# Reading an Antibody's Interface with a Paenibacillus Thioesterase

One arginine on a strand of the Paenibacillus thioesterase meets three residues of our starting antibody Fv at once, one by packing and two through their backbones. The site around it spans several strands, loops and an acidic helix. What does such a surface ask of a binder? Every structure and binding outcome here comes from computation, not experiment.

Target: MSNEQNLQWDELEARAQSSFWGYLGCELVHADEKEVILRLDAKAHHLNMIGIVHGGVLSSLLDNAMGIAASEYKQDPNIVTGSLNVNFLRPMKAGILEVRAHVVHATKRVLTLQGTVVNEHGELGTMATGTFHVRGQRAGG

Starting design: VH: QVQLQESGPGLVKPSETLSLTCTVSGFSVSFSHWHWVRQAPGKGLEWLGVIKSNGETNYNTPFTSRLTISVDTSKNQFSLKLSSVTAADTAVYYCARHRMPALAHWGQGTLVTVSS VL: EIVLTQSPDFQSVTPKEKVTITCRASQSVRSYLHWYQQKPDQSPKLLIKHTTYLESGIPSRFSGSGSGTDFTLTINSLEAEDAATYYCQQNFTRIPTFGQGTKLEIK

The predicted pose of the binder on its target:
Amino acid sequence: MSNEQNLQWDELEARAQSSFWGYLGCELVHADEKEVILRLDAKAHHLNMIGIVHGGVLSSLLDNAMGIAASEYKQDPNIVTGSLNVNFLRPMKAGILEVRAHVVHATKRVLTLQGTVVNEHGELGTMATGTFHVRGQRAGG
Amino acid sequence: QVQLQESGPGLVKPSETLSLTCTVSGFSVSFSHWHWVRQAPGKGLEWLGVIKSNGETNYNTPFTSRLTISVDTSKNQFSLKLSSVTAADTAVYYCARHRMPALAHWGQGTLVTVSS
Amino acid sequence: EIVLTQSPDFQSVTPKEKVTITCRASQSVRSYLHWYQQKPDQSPKLLIKHTTYLESGIPSRFSGSGSGTDFTLTINSLEAEDAATYYCQQNFTRIPTFGQGTKLEIK
């Protein structure tokens, strides 16, 4: 089996860097069909007016991680978000955030995912579930 | 495939500015984070700084007042300028591409000697 | 600044032996620890990324382990071409740092 993961990551990185991913500052640490790991060095512009990481930033990280995890699971880049349910468990401060996501359940066209965000000390601050849909498979399969 | 090549003068006089360019082929300089790393003769690796795809720079603490890293997208290059050099700045200088989570692509390195 | 201390600085090794190199961080870097190989007059080459993941094209005799502050690079059944200097690097913090290097020579 030809595993062209290095080439796939270069293509994904190029597209991601020209999009909201790049604006946000996301970094892909690892991705395969079992798990996705992302990182963000959260800085002042990622904070809300209270001085903690914006809930929208955390939700965006989880959406990115889950979408990649769904895509890796299906080996199909045509994945779109259906829903996100995000639970903000504790305030998250500026610094290194690590995001993990994995598929919990999948049908032909719908995937259910879980994700977490931990701080630089490994403490859980945010968790989520999400549903994702296969678009491109609809036409052929 | 991504290839990086350093170029610039091999000899720089003390107190002058060391200036190097890294030419990138096989990938757009706009879509990655680009690093400079140096290695003094017989010594280990020293990270100098990075310019990110969004233009943000971050420099190693000893170099914050002397180091500038910049990008020229029209030439698909990024550059290093290190001002006020001394003999201690004599090293092989490497450019490298950060493909998360690490530095996966490196130039061949270029020796810069600081000498009168 | 996170200081990475490698052990040993130098080791003379025999082909087919198992070799271990350690890297100790002055504070936790979680799993953001990478290993590079550098042969004489060559650029560094990435071997292991994020503690355990083998870079594409690197022989399976190389493996990495550890977490937090203590990390190990293992070469199972050393080959002659593995004679090189090995560096660990952390990029958990905004200022990446390298270990001082471990030089392996073939007996």

Numbering runs sequentially along each chain, following no antibody scheme. H: and L: mark the binder's heavy and light chains, and unprefixed residues, such as that arginine, R39, are the target's. Each mutant is made from and compared with the reference, the best design so far.

## Mutant 1

Does H:H98Q + H:M100N improve binding to the target?

Result: Yes, it is predicted to, and this mutant becomes the reference.

In CDR-H3, H:Q98 grazes E27 as well as E13. H:N100 still rests against E27 but loses the methionine's contact with L28, while L:S56 gains packing with M1. Neutral amides may suit this acidic neighborhood, though we cannot divide the credit between them.

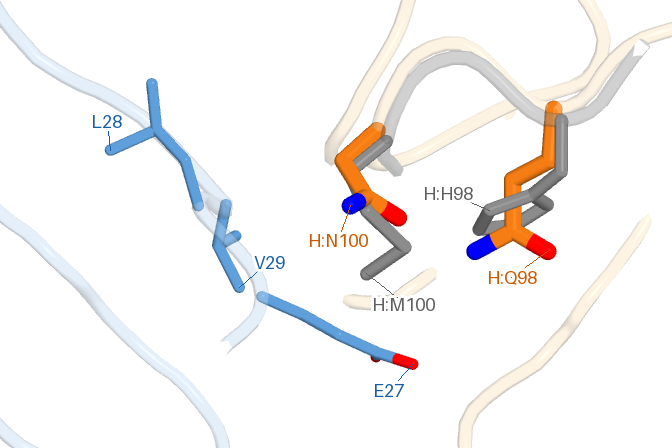
H:H98Q + H:M100N beside E27, L28 and V29, with old side chains gray, new ones orange and target residues blue. Each close-up shows one of several predicted models, with close polar atoms joined by dashes; a bond that most other predictions lack is treated as absent in the text.

## Mutant 2

For binding, is H:R99F + H:N100R an upgrade or a downgrade?

Result: Neither; a predicted sideways move, so the reference stays.

H:R99 gives up a salt bridge to D10 and hydrogen bonds to N6, and the phenylalanine lies against W9 and E13 instead. H:R100 leaves E27 for W9, L28 and a hydrogen bond to the A31 backbone. The new contacts plausibly offset the lost ones.

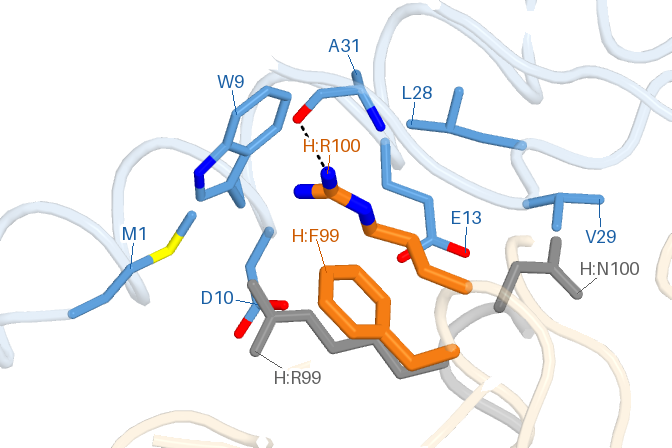
H:R99F + H:N100R with W9, D10, E13, L28 and A31.

## Mutant 3

Would H:E56R + H:N100D hurt how this binder sticks?

Result: No, likely no real effect. We keep the reference.

In CDR-H2, the salt bridge to K43 goes, and H:R56 only brushes H45. H:D100 hydrogen-bonds to the L28 backbone but brings its negative charge near E27. Among other shifts, H:K52 gains a salt bridge to E27, so gains and losses may cancel.

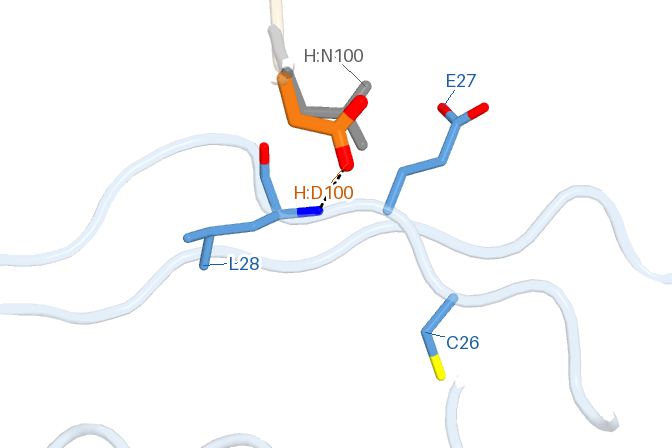
H:N100D next to C26, E27 and L28.

## Mutant 4

What happens to binding with H:F31S + L:F92K?

Result: It likely goes down, and the reference stands.

In CDR-H1, H:F31 covers A14 and Q17 on the helix, whereas serine reaches only A14. In CDR-L3, L:K92 retains the backbone hydrogen bond to R39 but loses the ring's packing against E120. Removing either broad aromatic face could be the cost.

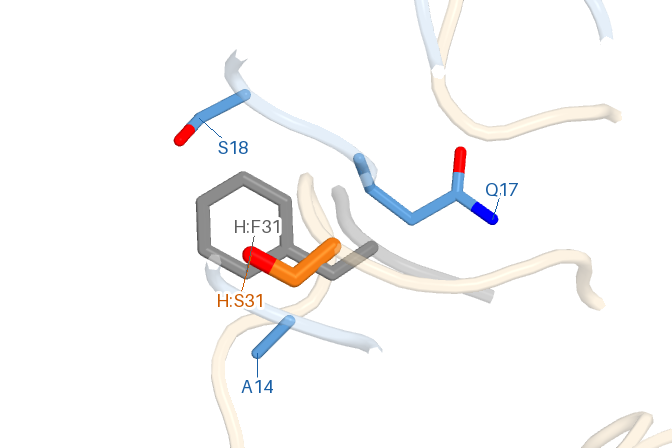
H:F31S facing A14, Q17 and S18.

## Mutant 5

Does H:R97K + L:R94N improve binding?

Result: No, it makes predicted binding worse. Neither substitution is kept.

In CDR-H3, H:K97 preserves the salt bridges to D10 and E13, and H:H105 adds a hydrogen bond to D10. In CDR-L3, the short, neutral L:N94 loses both packing and a salt bridge with D41. That is the more visible loss, although lysine may also be an imperfect stand-in for arginine.

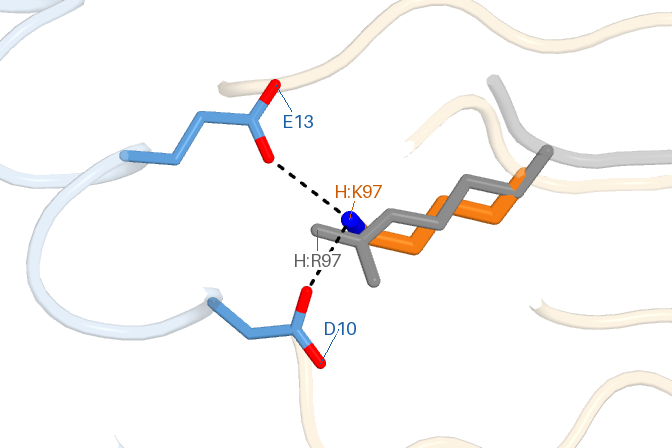
H:R97K opposite D10 and E13.

## Mutant 6

Is H:N100H + L:R30T an upgrade or a downgrade for binding?

Result: A large predicted downgrade, leaving the reference unchanged.

H:H100 packs against L28 instead of E27. In CDR-L1, the salt bridge from L:R30 to E98 disappears, and threonine merely skims E120, although L:H50 gains a hydrogen bond to E98. Threonine may be too short here, but the histidine could share the blame.

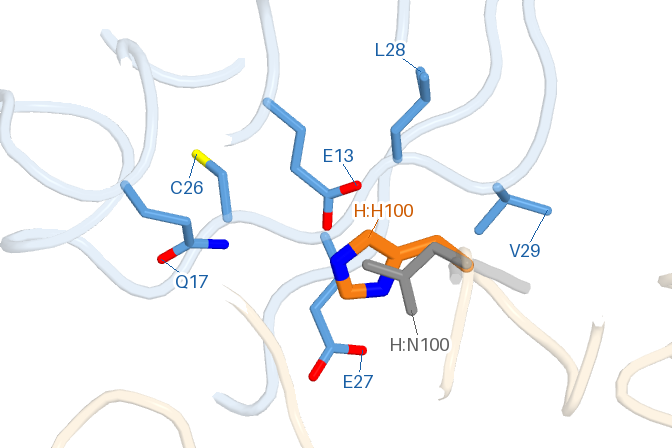
H:N100H near E27, L28 and V29.

## Mutant 7

Would H:F31H + L:H50W hurt the binder's grip?

Result: No, little change is expected. We stay with the reference.

H:H31 keeps A14 but lets go of Q17, against which H:S53 now packs. In CDR-L2, the larger L:W50 extends from V29 onto H30 and I37. Hydrogen bonds to E13 and D32 appear, while the one from L:N91 to R39 goes. The exchange seems roughly even.

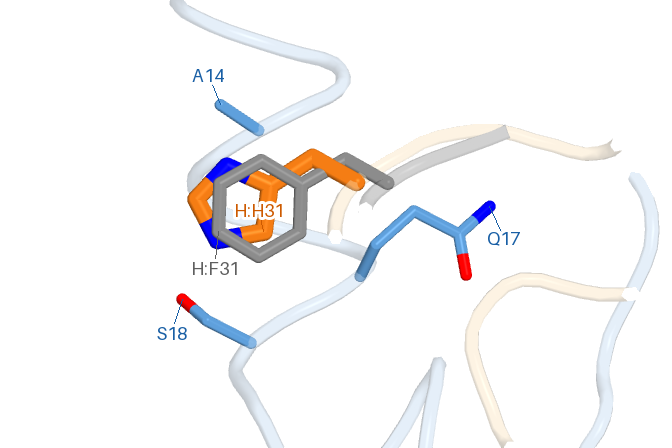
H:F31H alongside A14, Q17 and S18.

## Mutant 8

What happens to binding in the H:F31N + L:R30T mutant?

Result: It likely goes down sharply, so the reference remains.

H:N31 loses the packing against Q17, and L:T30 again gives up E98. Both mutants carrying this threonine fare far worse, which casts suspicion on it, though neither tests it alone.

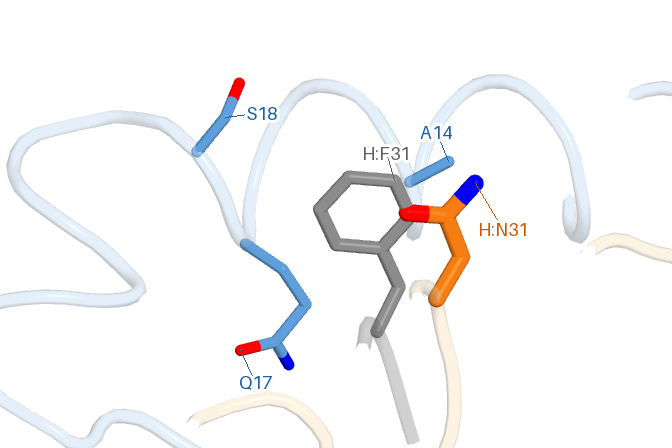
H:F31N with A14, Q17 and S18.

## Mutant 9

Does H:R97Y + L:S56R improve binding?

Result: No, modelled binding worsens, and the pair is dropped.

Tyrosine replaces the salt bridges to D10 and E13 with a hydrogen bond to D10. In CDR-L2, L:R56 still touches M1 but no longer bonds to its backbone, and H:R99 stops packing against N6. Losing a positive charge opposite the acidic helix is a plausible cause.

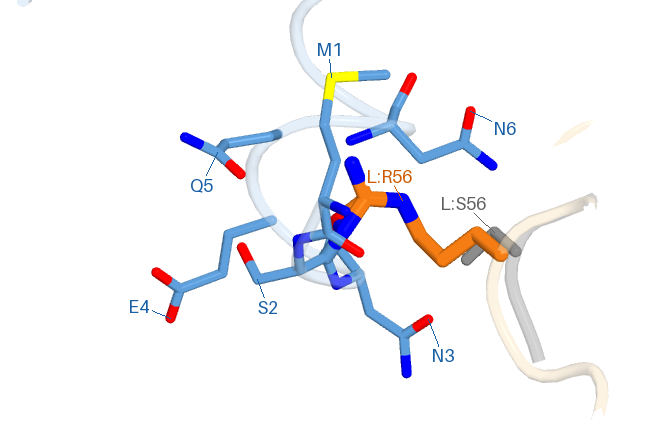
L:S56R beside target residues M1 through N6.

## Mutant 10

For binding, is H:S53D + L:Y53F an upgrade or a downgrade?

Result: A steep downgrade in the prediction. The reference holds.

In CDR-H2, H:D53 keeps serine's hydrogen bond to Q17 and adds packing there. In CDR-L2, L:F53 rests on H30 as the tyrosine does, while L:S56 loses its packing with M1. These modest shifts do not explain so large a drop.

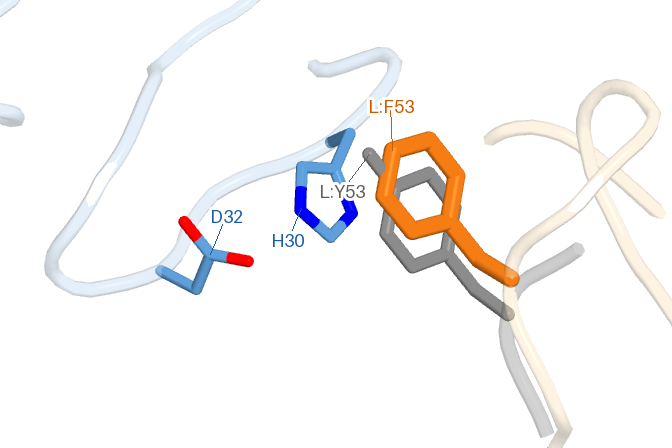
L:Y53F near H30 and D32.

## Mutant 11

Would H:S53Q + L:Y32D hurt how this binder sticks?

Result: Yes, it is predicted to hurt badly. Nothing carries forward.

In CDR-L1, L:Y32 lies across V29, R39 and E98 and hydrogen-bonds to E98. Aspartate forfeits all this and puts like charge beside E98, probably the main harm. H:Q53 holds Q17 and adds a hydrogen bond to the G22 backbone, while other shifts include losing the H:E56 salt bridge to K43.

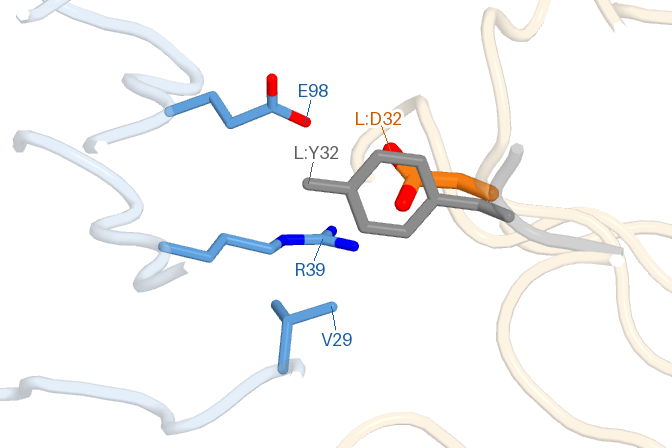
L:Y32D with V29, R39 and E98.

## Mutant 12

What happens to binding with H:R97Y + H:R99K?

Result: It likely goes down, and we retain the reference.

H:Y97 again trades its salt bridges for a hydrogen bond to D10. H:K99 still pairs with D10 but loses arginine's packing and hydrogen bonds with N6. Either substitution could loosen the hold on the helix.

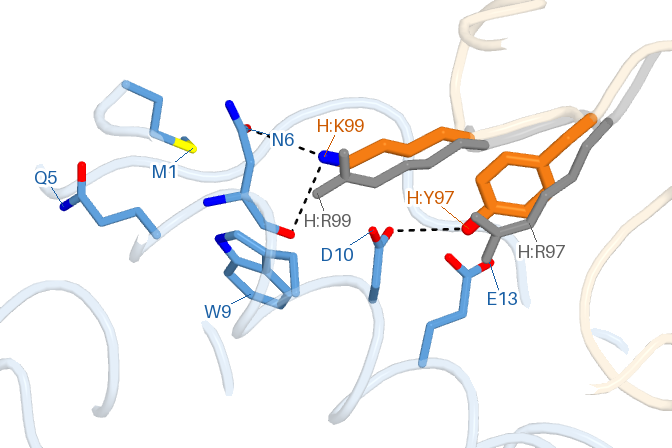
H:R97Y + H:R99K facing N6, W9, D10 and E13.

## Mutant 13

Does H:N58Y + L:R30M improve binding?

Result: Yes, computed binding improves, making this the reference.

In CDR-H2, H:N58 has no steady partner, but tyrosine reaches K43 with a hydrogen bond. L:M30 exchanges the E98 salt bridge for packing against E98 and E120, and H:K52 pairs with E27. The charge of L:R30 is thus dispensable in this setting. Perhaps reach is what threonine lacks, though the tyrosine could account for the gain.

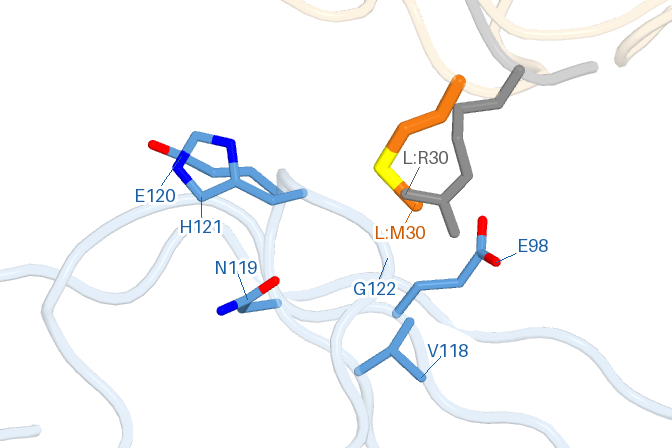
L:R30M near E98, N119 and E120.

## Mutant 14

Is H:P101V + L:Y53F an upgrade or a downgrade for binding?

Result: A predicted upgrade, and both substitutions join the reference.

In CDR-H3, valine packs against V29 as proline does, while L:F53 now reaches I37 as well as H30. Hydrogen bonds form from H:Q98 to E27 and L:H50 to E98, and H:N100 meets L28. H:K52 loses its salt bridge and L:F92 its bond to R39.

L:Y53F also appears in mutant 10, so the drop there probably reflects H:S53D or that particular pairing.

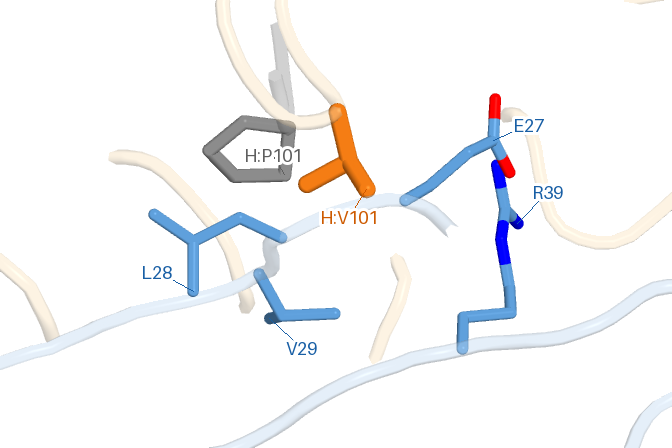
H:P101V with E27, L28, V29 and R39.

## What does this target want?

Mutant 14 is the best design overall, predicted to bind far better than the start. It carries H:N58Y + H:H98Q + H:M100N + H:P101V + L:R30M + L:Y53F.

Final design: VH: QVQLQESGPGLVKPSETLSLTCTVSGFSVSFSHWHWVRQAPGKGLEWLGVIKSNGETYYNTPFTSRLTISVDTSKNQFSLKLSSVTAADTAVYYCARQRNVALAHWGQGTLVTVSS VL: EIVLTQSPDFQSVTPKEKVTITCRASQSVMSYLHWYQQKPDQSPKLLIKHTTFLESGIPSRFSGSGSGTDFTLTINSLEAEDAATYYCQQNFTRIPTFGQGTKLEIK

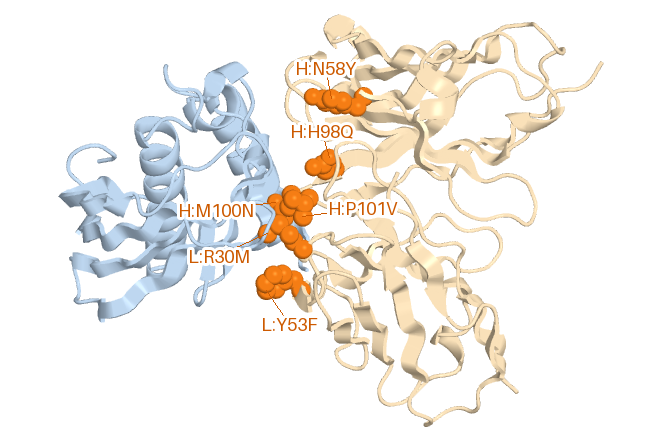
The final complex, with the target pale blue, the binder pale orange and side chains that differ from the start as orange spheres.

Because substitutions come in pairs, each preference is an inference. Along the helix, the predictions favor arginine at H:97 opposite D10 and E13, with the rings of H:F27 and H:F31 packed alongside and H:S53 bonded to Q17.

On the strands, they favor the neutral amides H:Q98 and H:N100 near E27 and L28, and the nonpolar H:V101 and L:F53 over V29, H30 and I37. Around R39, E98 and E120, they favor the aromatic L:Y32 and L:F92 and a long side chain at L:30. L:R94 supplies a positive charge for D41, while H:E56 and H:Y58 offer K43 an acid and a hydroxyl.

They weigh against threonine at L:30, aspartate at L:32 or H:53, tyrosine at H:97, and giving up aromatic packing or the D41 salt bridge with little in return.